Mutating an antibody Fv against a Bacillaceae glutaredoxin family protein

The chemical problem at this site is to match a surface where charged and greasy side chains lie side by side. The target, a glutaredoxin family protein from Bacillaceae, presents a helix rich in lysine and arginine with a leucine among them, next to a largely hydrophobic strand and a C-terminal tail. Every effect on binding described here is a computational judgment of a modelled interface, and neither structures nor outcomes are measured.

Target sequence: MNKKKLVMYSKDQCHLCKKAKEAVQPLLEEFDLIFEEIDIYQDDELIERYSLMIPVVEYEGEMLLYGQVTKDSLRKRLLKQMPID

Starting design: VH: QVQLQQPGAELVMPGASVKLSCKASGYTSTKAFMHWVKQRPGEGLEWIGEIFPGVGYTNDNQKFKGKATLTVDKSSSTAYMQLSSLTSEDSAVYYCAREDDENYFNRDLYYWGQGTSVTVSS VL: DIQMTQSPSSLSASLGGKVTITCKASQDISYYLAWYQHKPGKGPRLLIHYANNLEPGIPSRFSGSGSGRDYSFSISNLEPVDIATYYCLQYLAGYTFGAGTKLELK

Backbone model:
């Protein structure tokens, strides 16, 4: 199976983005995910959409969290996205 | 609407265990977190822990590790909390609560049972 | 763990008056704070989420405000139905209730 992707919209010089990235790292292995970080200042459409919300974490096109992101809060949102066994 | 049904009372002996139930009815889902909350007489509310029925994930308040064990029976839509090694400090009302998983962020403890009053006899 | 300090522990107020309850978190919780009403014999009722968002069906005389570590909850035009114990809840990391504020009528 191809791994699913966790996307974080961020910028340089962002304290909350650094904290969010730290929260994401252990969950990548736990949920078998690929991580992609996107700098919103490289795209005018992304600035318009996300500039007041960063960091924004999305899974499969769905926003899970923005602003303050903790490992526990992100884990809970990822659990709700997973297939039921 | 989701409704959470709890027994009204339990009388138990010191040193024993009790298993409290919380049966969900109405719209029910294995993708909604269930929570347990304690309130001793004359005291405030205290979060015990949560369980995600879909995969059985639990997250417990450190204070209650070894005291409370959360489980779920998906076939009956019933959450359980077992309290072990009962003492008078465990005499309290115990609530179950469920998140509202459809409408908004920030409704983690939204639907509530009426509580079960546990009395540990002396 | 995030600690919540709720003040005062009890209040006496007159019908038609206004009361304010505060909660202070041990760290920045970025609006991840809710307010609950709890009456004897019933489960708690969510009034406000995300610091200042009033739940549907809750009268506008209830309000919340604050940011960072410091949050406030107010009831104006007090009615007898408002007699209850009120709790804040932080839900940024785990779940921590304030100690509660018991509201009584004078």
């Amino acid at each position: 199976m191809n791994k699913k992707k966790l996307v974080m919209y961020s910028k340089d010089q962002c304290h909350l983005c650094k904290k969010a990235k730290e929260a994401v790292q252990p969950l990548l292995e736990e949920f078998d995910l690929i991580f992609e970080e996107i700098d919103i200042y490289q795209d005018d459409e992304l600035i318009e959409r996300y500039s007041l919300m960063i960091p924004v974490v999305e899974y499969e096109g769905e926003m899970l969290l923005y602003g303050q992101v903790t490992k526990d809060s992100l884990r809970k949102r990822l659990l709700k996205q997973m297939p039921i066994d | 609407q989701v409704q959470l049904q709890q027994p009204g009372a339990e009388l138990v002996m010191p040193g024993a265990s009790v298993k409290l139930s919380c049966k969900a009815s109405g719209y029910t889902s294995t993708k909604a977190f269930m929570h347990w909350v304690k309130q001793r007489p004359g005291e405030g509310l205290e979060w015990i822990g949560e369980i995600f029925p879909g995969v059985g994930y639990t997250n417990d308040n450190q204070k209650f590790k070894g005291k409370a064990t959360l489980t779920v029976d998906k076939s009956s839509s019933t959450a359980y909390m077992q309290l072990s090694s009962l003492t008078s400090e465990d005499s309290a009302v115990y609530y179950c609560a469920r998140e509202d998983d459809e409408n908004y962020f920030n409704r983690d403890l939204y639907y509530w049972g009426q509580g079960t009053s546990v009395t540990v006899s002396s | 763990d995030i600690q919540m300090t709720q003040s005062p522990s009890s209040l006496s107020a007159s019908l038609g008056g206004k009361v304010t309850i505060t909660c202070k978190a041990s760290q920045d919780i970025s609006y991840y704070l809710a307010w609950y009403q709890h009456k004897p014999g019933k489960g708690p009722r969510l009034l406000i989420h995300y610091a200042n968002n009033l739940e549907p069906g809750i009268p506008s005389r209830f309000s919340g405000s604050g940011s960072g570590r410091d949050y406030s909850f107010s009831i104006s035009n007090l009615e007898p139905v408002d007699i209850a114990t009120y709790y804040c809840l932080q839900y940024l990391a785990g779940y921590t209730f304030g100690a509660g504020t018991k509201l009584e009528l004078k």

Numbering runs sequentially along each chain, not by an antibody scheme. Binder residues are marked heavy or light, and unmarked residues belong to the target.

1. Light Tyr32Phe removes a hydroxyl from a CDR-L1 ring that only grazes Tyr66 and Gln68. With it in place, the target is predicted to be engaged about as well as by the starting design, which remains the best so far. Phenylalanine grazes the same residues, suggesting that the hydroxyl matters little in this pose.

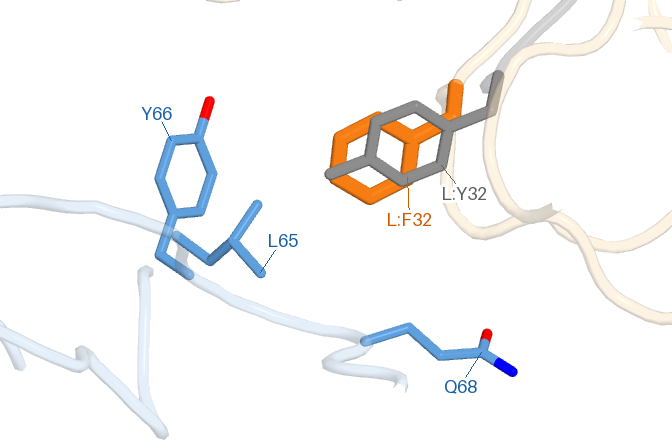
Light Tyr32Phe near Tyr66 and Gln68, with the old side chain in gray, the new one in orange and target residues in blue. The close-ups each come from a single predicted structure, whose polar contacts are dashed; the text counts only contacts that most of the models share.

2. Heavy Phe105Tyr adds a hydroxyl to a CDR-H3 ring that rests against Arg77. Predicted affinity falls relative to the best design so far. The tyrosine finds no stable contact, and light Ser30 loses its hydrogen bond to Gln68. The polar tip may disturb how the loop sits, with effects that reach the light chain.

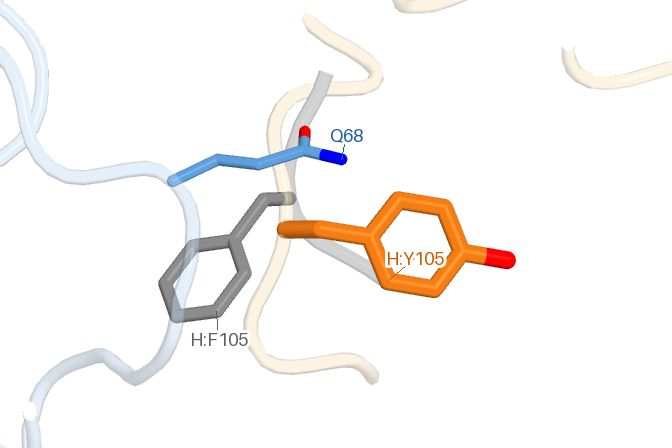
Heavy Phe105Tyr and Gln68, with the old binder overlaid on the new pose.

3. Light Ser30Lys replaces the CDR-L1 serine that touches and hydrogen bonds to Gln68. The variant is computed to underperform the best design so far. It has no reliably modelled pose, but a long cation near the target's Lys19 is a plausible source of repulsion.

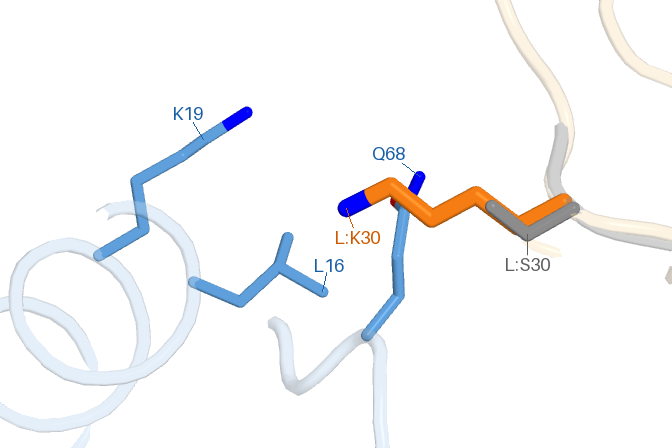
Light Ser30Lys near Leu16, Lys19 and Gln68, with the variant overlaid on the earlier design's pose.

4. The next variant is heavy Phe33Glu + heavy Gly54Thr + heavy Asp108Glu + light Ser30Lys. Heavy Phe33 lies against Lys76 and Lys80, heavy Gly54 brushes Ile84, heavy Asp108 forms a salt bridge with Lys76, and light Ser30 bonds to Gln68. This binder is predicted to fall far short of the best design so far, and its placement is uncertain. Losing the ring against the lysines could add to the cost of light Lys30, though the effects cannot be separated.

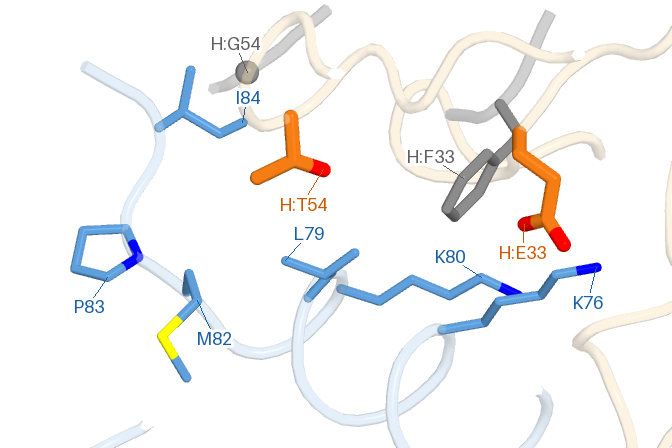
Heavy Phe33Glu + heavy Gly54Thr, with Lys76, Leu79, Lys80 and Ile84.

5. Heavy Phe52Arg changes a CDR-H2 ring that covers Leu79 and Lys80. The predicted outcome is a large loss of affinity, with no dependable pose. Arginine probably suits neither neighbor, as it shields the leucine poorly and brings like charge to the lysine.

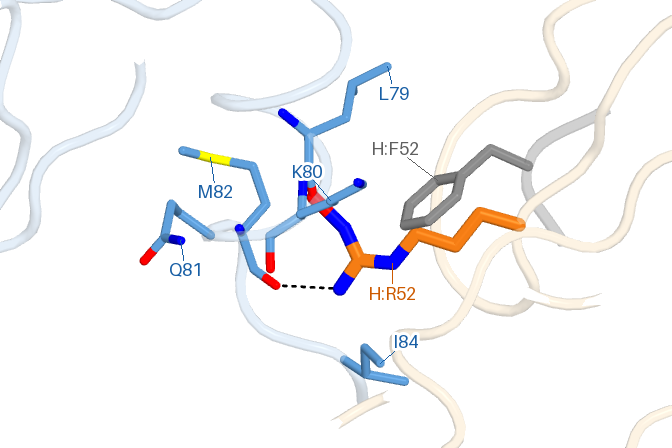
Heavy Phe52Arg beside Leu79, Lys80 and Ile84.

6. Light Leu92Arg alters a CDR-L3 residue in contact with Gln68 and Thr70. It is predicted to help binding, and the variant becomes the best design so far. Arginine leans on Thr70 and the pose shifts. Heavy Tyr104 now lies against Leu65 and Tyr66 and hydrogen bonds to the Tyr66 backbone. In exchange, heavy Glu50 and heavy Phe105 lose their packing with Lys76 and Arg77, respectively, and light Ser30 loses its bond to Gln68. The gain seems to come from this reseating, since the arginine forms no salt bridge.

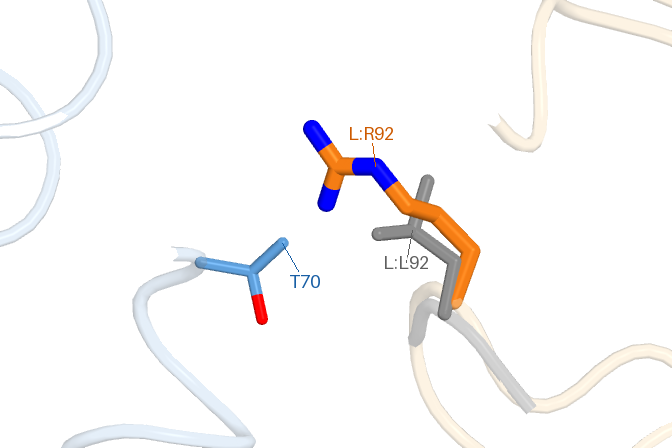
Light Leu92Arg at Thr70, with the old binder overlaid on the new pose.

7. Heavy Tyr57Asp replaces the CDR-H2 ring lying across Arg75 and Leu79. With it in place, the target is predicted to be engaged far worse than by the best design so far, and the pose is unresolved. A carboxylate might pair with arginine, but this short side chain probably cannot replace the ring's broad surface.

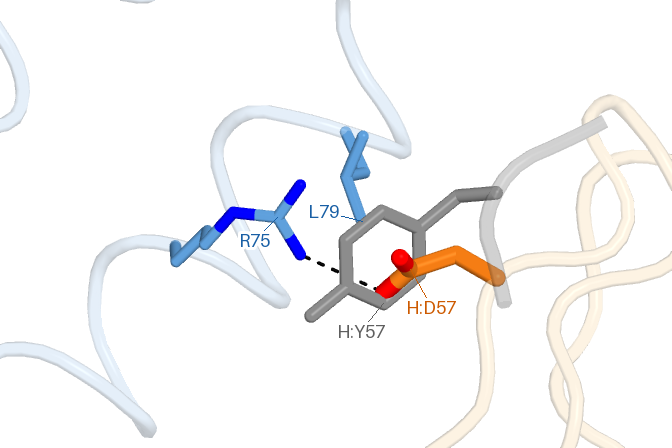
Heavy Tyr57Asp beside Arg75 and Leu79.

8. This variant combines heavy Tyr57Ser + heavy Phe105Tyr + light Tyr31Trp + light Tyr95Ile. Besides the heavy Tyr57 contacts with Arg75 and Leu79, it affects the faint touches of heavy Phe105 on Arg77 and light Tyr31 on Gln68, and the hydrogen bond from light Tyr95 to Lys76. Predicted affinity falls steeply, and no trustworthy pose emerges. Serine lacks the ring and isoleucine cannot make the bond, but no one mutation can be blamed.

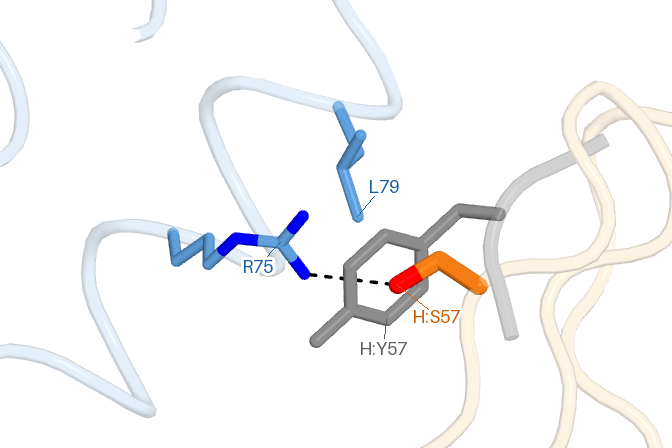
Heavy Tyr57Ser beside Arg75 and Leu79.

9. Light Tyr32Phe returns in the shifted pose, where the tyrosine hydrogen bonds to the Gln68 backbone and touches Thr70. The variant is computed to outperform the best design so far and takes its place. Phenylalanine gives up the bond and settles against both Gln68 and Thr70. Closer packing may outweigh a hydroxyl that is costly to strip of water. The same mutation was neutral earlier, so its value appears to depend on the pose.

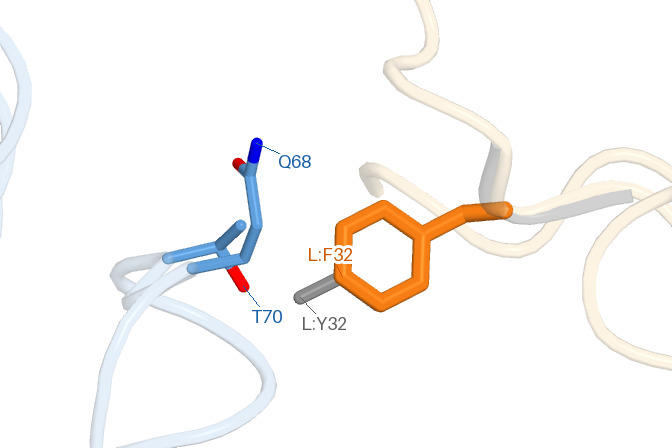
Light Tyr32Phe beside Gln68 and Thr70.

10. Next comes heavy Phe33Leu + heavy Tyr57Phe + heavy Tyr104Thr + light Tyr50Gln. Heavy Phe33 covers Lys76, Leu79 and Lys80, heavy Tyr57 covers Arg75 and Leu79, and light Tyr50 skims Gln68. Heavy Tyr104 contacts Leu65, Tyr66 and Arg77, bonding to the Tyr66 backbone and, through its own backbone, to Arg77. This binder is predicted to trail the best design so far by a wide margin, without a credible pose. So much aromatic surface disappears at once that no single cause stands out.

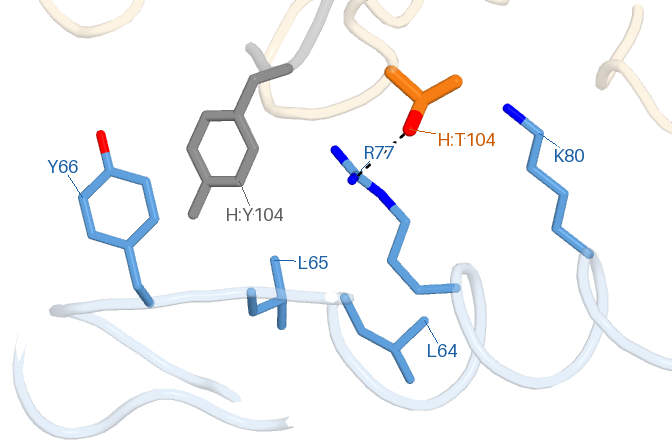
Heavy Tyr104Thr with Leu65, Tyr66 and Arg77.

11. Heavy Tyr57Leu puts a branched hydrophobe where the ring meets Arg75 and Leu79. The predicted outcome is a large loss of affinity, and the binder cannot be placed with confidence. With aspartate also costly here, neither charge nor greasiness alone appears sufficient. The position likely needs tyrosine's flat shape and reach.

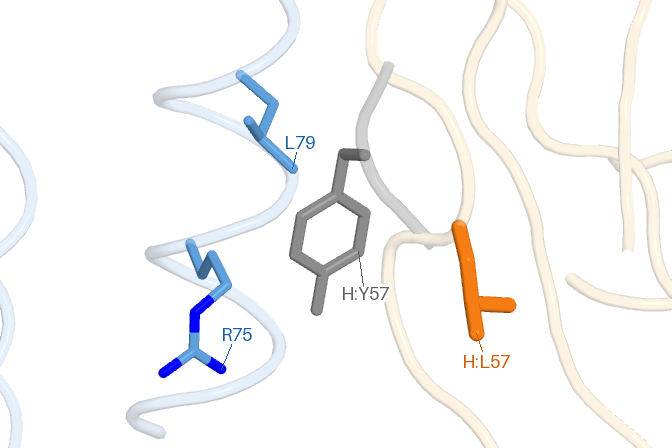
Heavy Tyr57Leu beside Arg75 and Leu79, with the variant overlaid on the earlier design's pose.

12. Light Ala93Ser adds a hydroxyl to a CDR-L3 residue at the fringe of Asp72. It makes no clear difference to predicted binding and is not kept. Serine stays just as peripheral and gains no hydrogen bond.

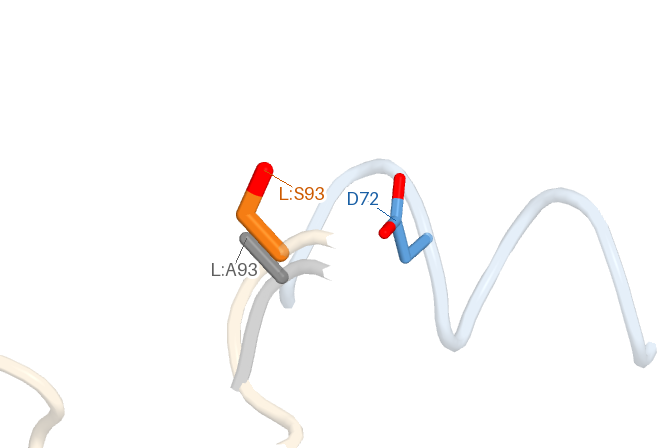
Light Ala93Ser near Asp72.

13. This variant carries heavy Lys31Tyr + heavy Phe105Leu + light Phe32Gln + light Arg92Phe. Heavy Lys31 bonds to the Lys80 backbone and touches Ile84, while heavy Phe105 grazes Tyr66. Light Phe32 meets Gln68 and Thr70, and light Arg92 also meets Thr70. With these mutations, the target is predicted to be engaged far worse than by the best design so far. Heavy Tyr31 keeps only the Ile84 contact, and heavy Leu105, light Gln32 and light Phe92 merely brush Tyr66, Thr70 and Asp72, respectively. Heavy Tyr104 loses its bond to Tyr66 and its hold on Arg77, so the damage looks widespread.

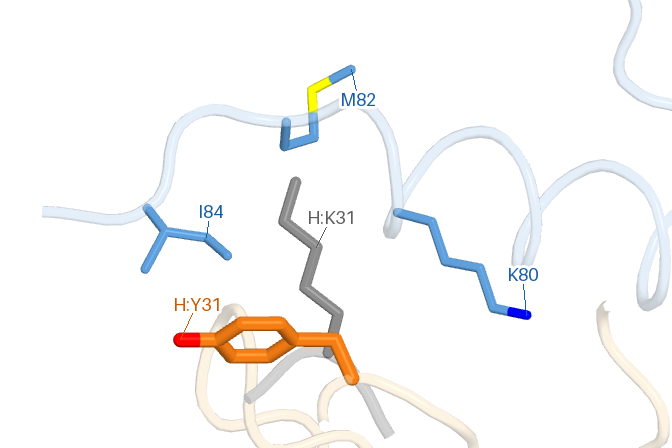
Heavy Lys31Tyr with Lys80, Met82 and Ile84.

14. Heavy Phe105Leu now stands alone, replacing a ring that has only slight contact with Tyr66. Predicted affinity falls sharply. Leucine skims Arg77, while heavy Tyr104 loses its packing with Leu65 and its bond to the Tyr66 backbone. The phenylalanine probably shapes CDR-H3, a role that would also account for the poor showing of tyrosine here.

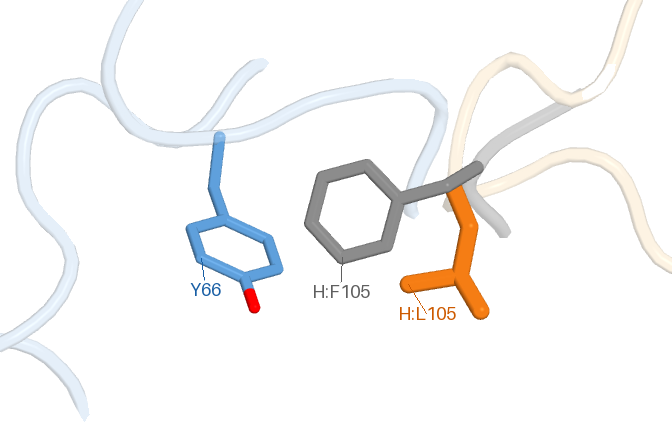
Heavy Phe105Leu near Tyr66.

15. Heavy Thr30Ile + heavy Gly54Ala + light Ser30Asp + light Ala93Ser changes residues with only glancing contacts. Heavy Thr30 is near Ile84, heavy Gly54 near Ile84 and Asp85, light Ser30 near Gln68, and light Ala93 near Asp72. The variant is computed to outperform the best design so far, and all four mutations are carried forward. Heavy Ile30 rests against Ile84, heavy Ala54 makes a backbone-to-backbone hydrogen bond with Asp85, and light Asp30 forms a salt bridge with Lys19. Light Ser93, neutral alone, remains marginal. The new contacts plausibly secure the edges of the site, though their shares are unknown.

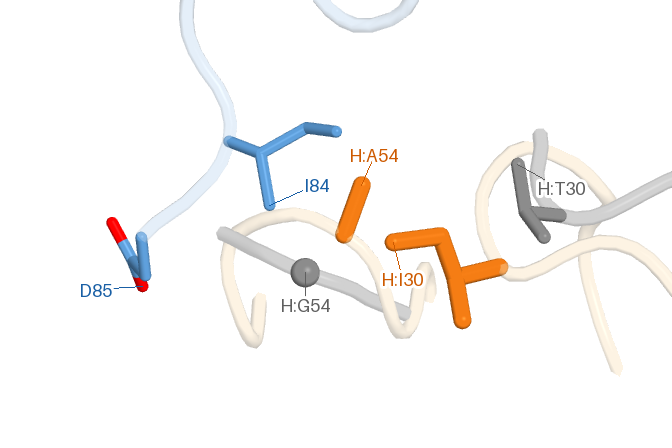
Heavy Gly54Ala + heavy Thr30Ile beside Ile84 and Asp85.

16. Light Tyr95Glu replaces the CDR-L3 tyrosine that hydrogen bonds to Lys76. This binder is predicted to roughly match the best design so far and is not adopted. Glutamate forms a salt bridge with Lys76, and light Asp30 gains contact with Gln68. However, heavy Phe33 leaves Leu79, and heavy Ala54 and the framework residue heavy Lys74 lose their bonds to the Asp85 backbone. Gains and losses appear to cancel.

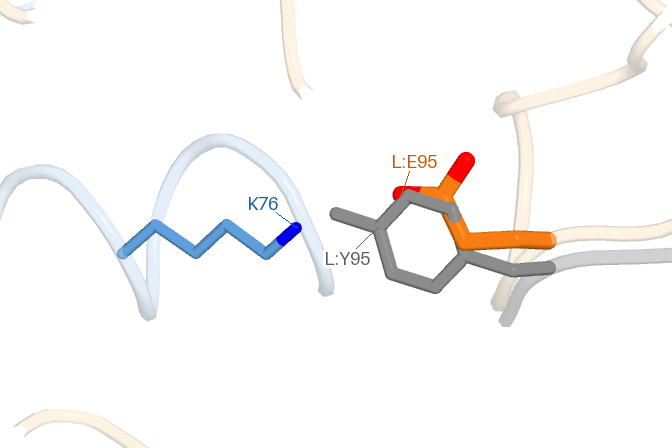
Light Tyr95Glu beside Lys76.

17. Heavy Phe33Tyr adds a hydroxyl to the CDR-H1 ring set against Lys76, Leu79 and Lys80. The predicted outcome is a large loss of affinity. Tyrosine keeps the lysines but loses Leu79, heavy Tyr57 slips off Arg75, and the bonds to Asp85 disappear. New contacts from heavy Ala54 to Ile84, the heavy Phe105 backbone to Arg77, and light Tyr50 to Gln68 do not compensate. This central spot may have no room for a polar tip.

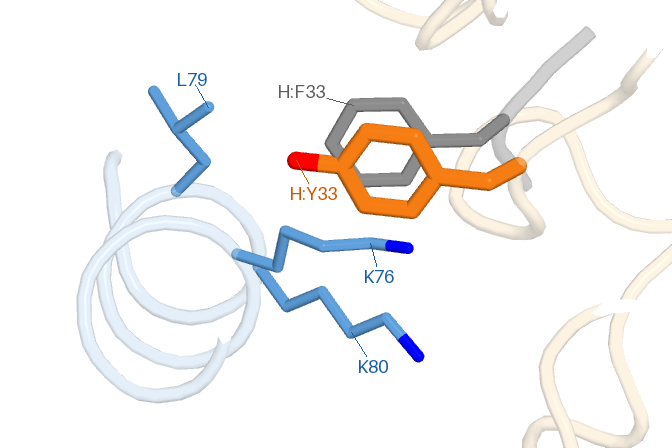
Heavy Phe33Tyr with Lys76, Leu79 and Lys80.

18. Light Arg92Tyr swaps the arginine resting on Thr70 for an uncharged ring. Predicted binding is about unchanged, so arginine stays. Tyrosine makes the same contact, suggesting that a long side chain with a polar end serves here without needing a charge.

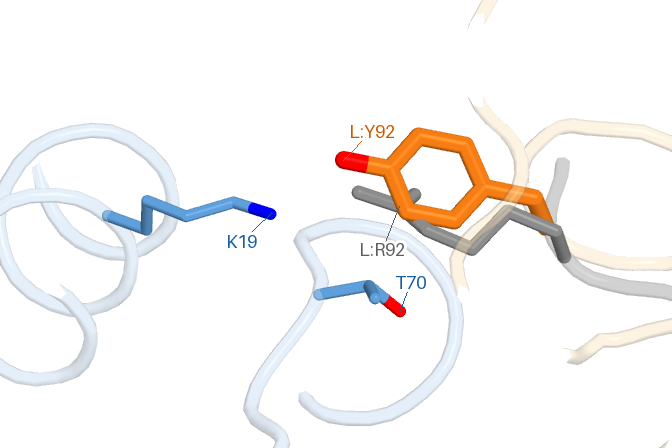
Light Arg92Tyr with Lys19 and Thr70.

The best design overall is variant 15, which carries heavy Thr30Ile + heavy Gly54Ala + light Ser30Asp + light Tyr32Phe + light Leu92Arg + light Ala93Ser. It is predicted to bind far better than the starting design, and its interface is modelled with confidence.

Final design: VH: QVQLQQPGAELVMPGASVKLSCKASGYTSIKAFMHWVKQRPGEGLEWIGEIFPAVGYTNDNQKFKGKATLTVDKSSSTAYMQLSSLTSEDSAVYYCAREDDENYFNRDLYYWGQGTSVTVSS VL: DIQMTQSPSSLSASLGGKVTITCKASQDIDYFLAWYQHKPGKGPRLLIHYANNLEPGIPSRFSGSGSGRDYSFSISNLEPVDIATYYCLQYRSGYTFGAGTKLELK

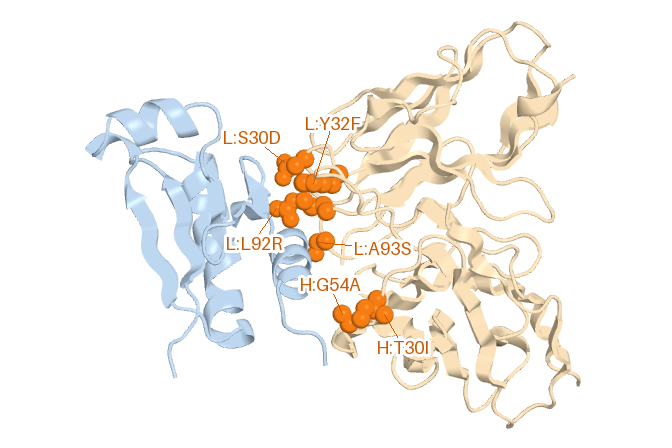
The whole final complex, with the target in pale blue, the binder in pale orange and side chains that differ from the start as orange spheres.

Against this target, the predictions favor aromatic rings over the helix from Arg75 to Lys80, supplied by heavy Phe33, Phe52 and Tyr57. Around them, heavy Glu50 and Asp108 pair with Lys76, heavy Glu99 pairs with Lys80, and light 95 offers Lys76 either tyrosine or glutamate. Heavy Tyr104 spans Met63, Leu65, Tyr66 and Arg77, apparently supported by phenylalanine at heavy 105.

At the edges, the predictions favor phenylalanine at light 32 and arginine or tyrosine at light 92, both against Thr70. They also favor, as a group, an acid at light 30 facing Lys19, a hydrophobe at heavy 30 against Ile84, and alanine at heavy 54 beside Asp85. They argue against cations at light 30 or heavy 52, added hydroxyls at heavy 33 or 105, and trading the rings at heavy 57 or 105 for smaller side chains, even where a ring makes little direct contact.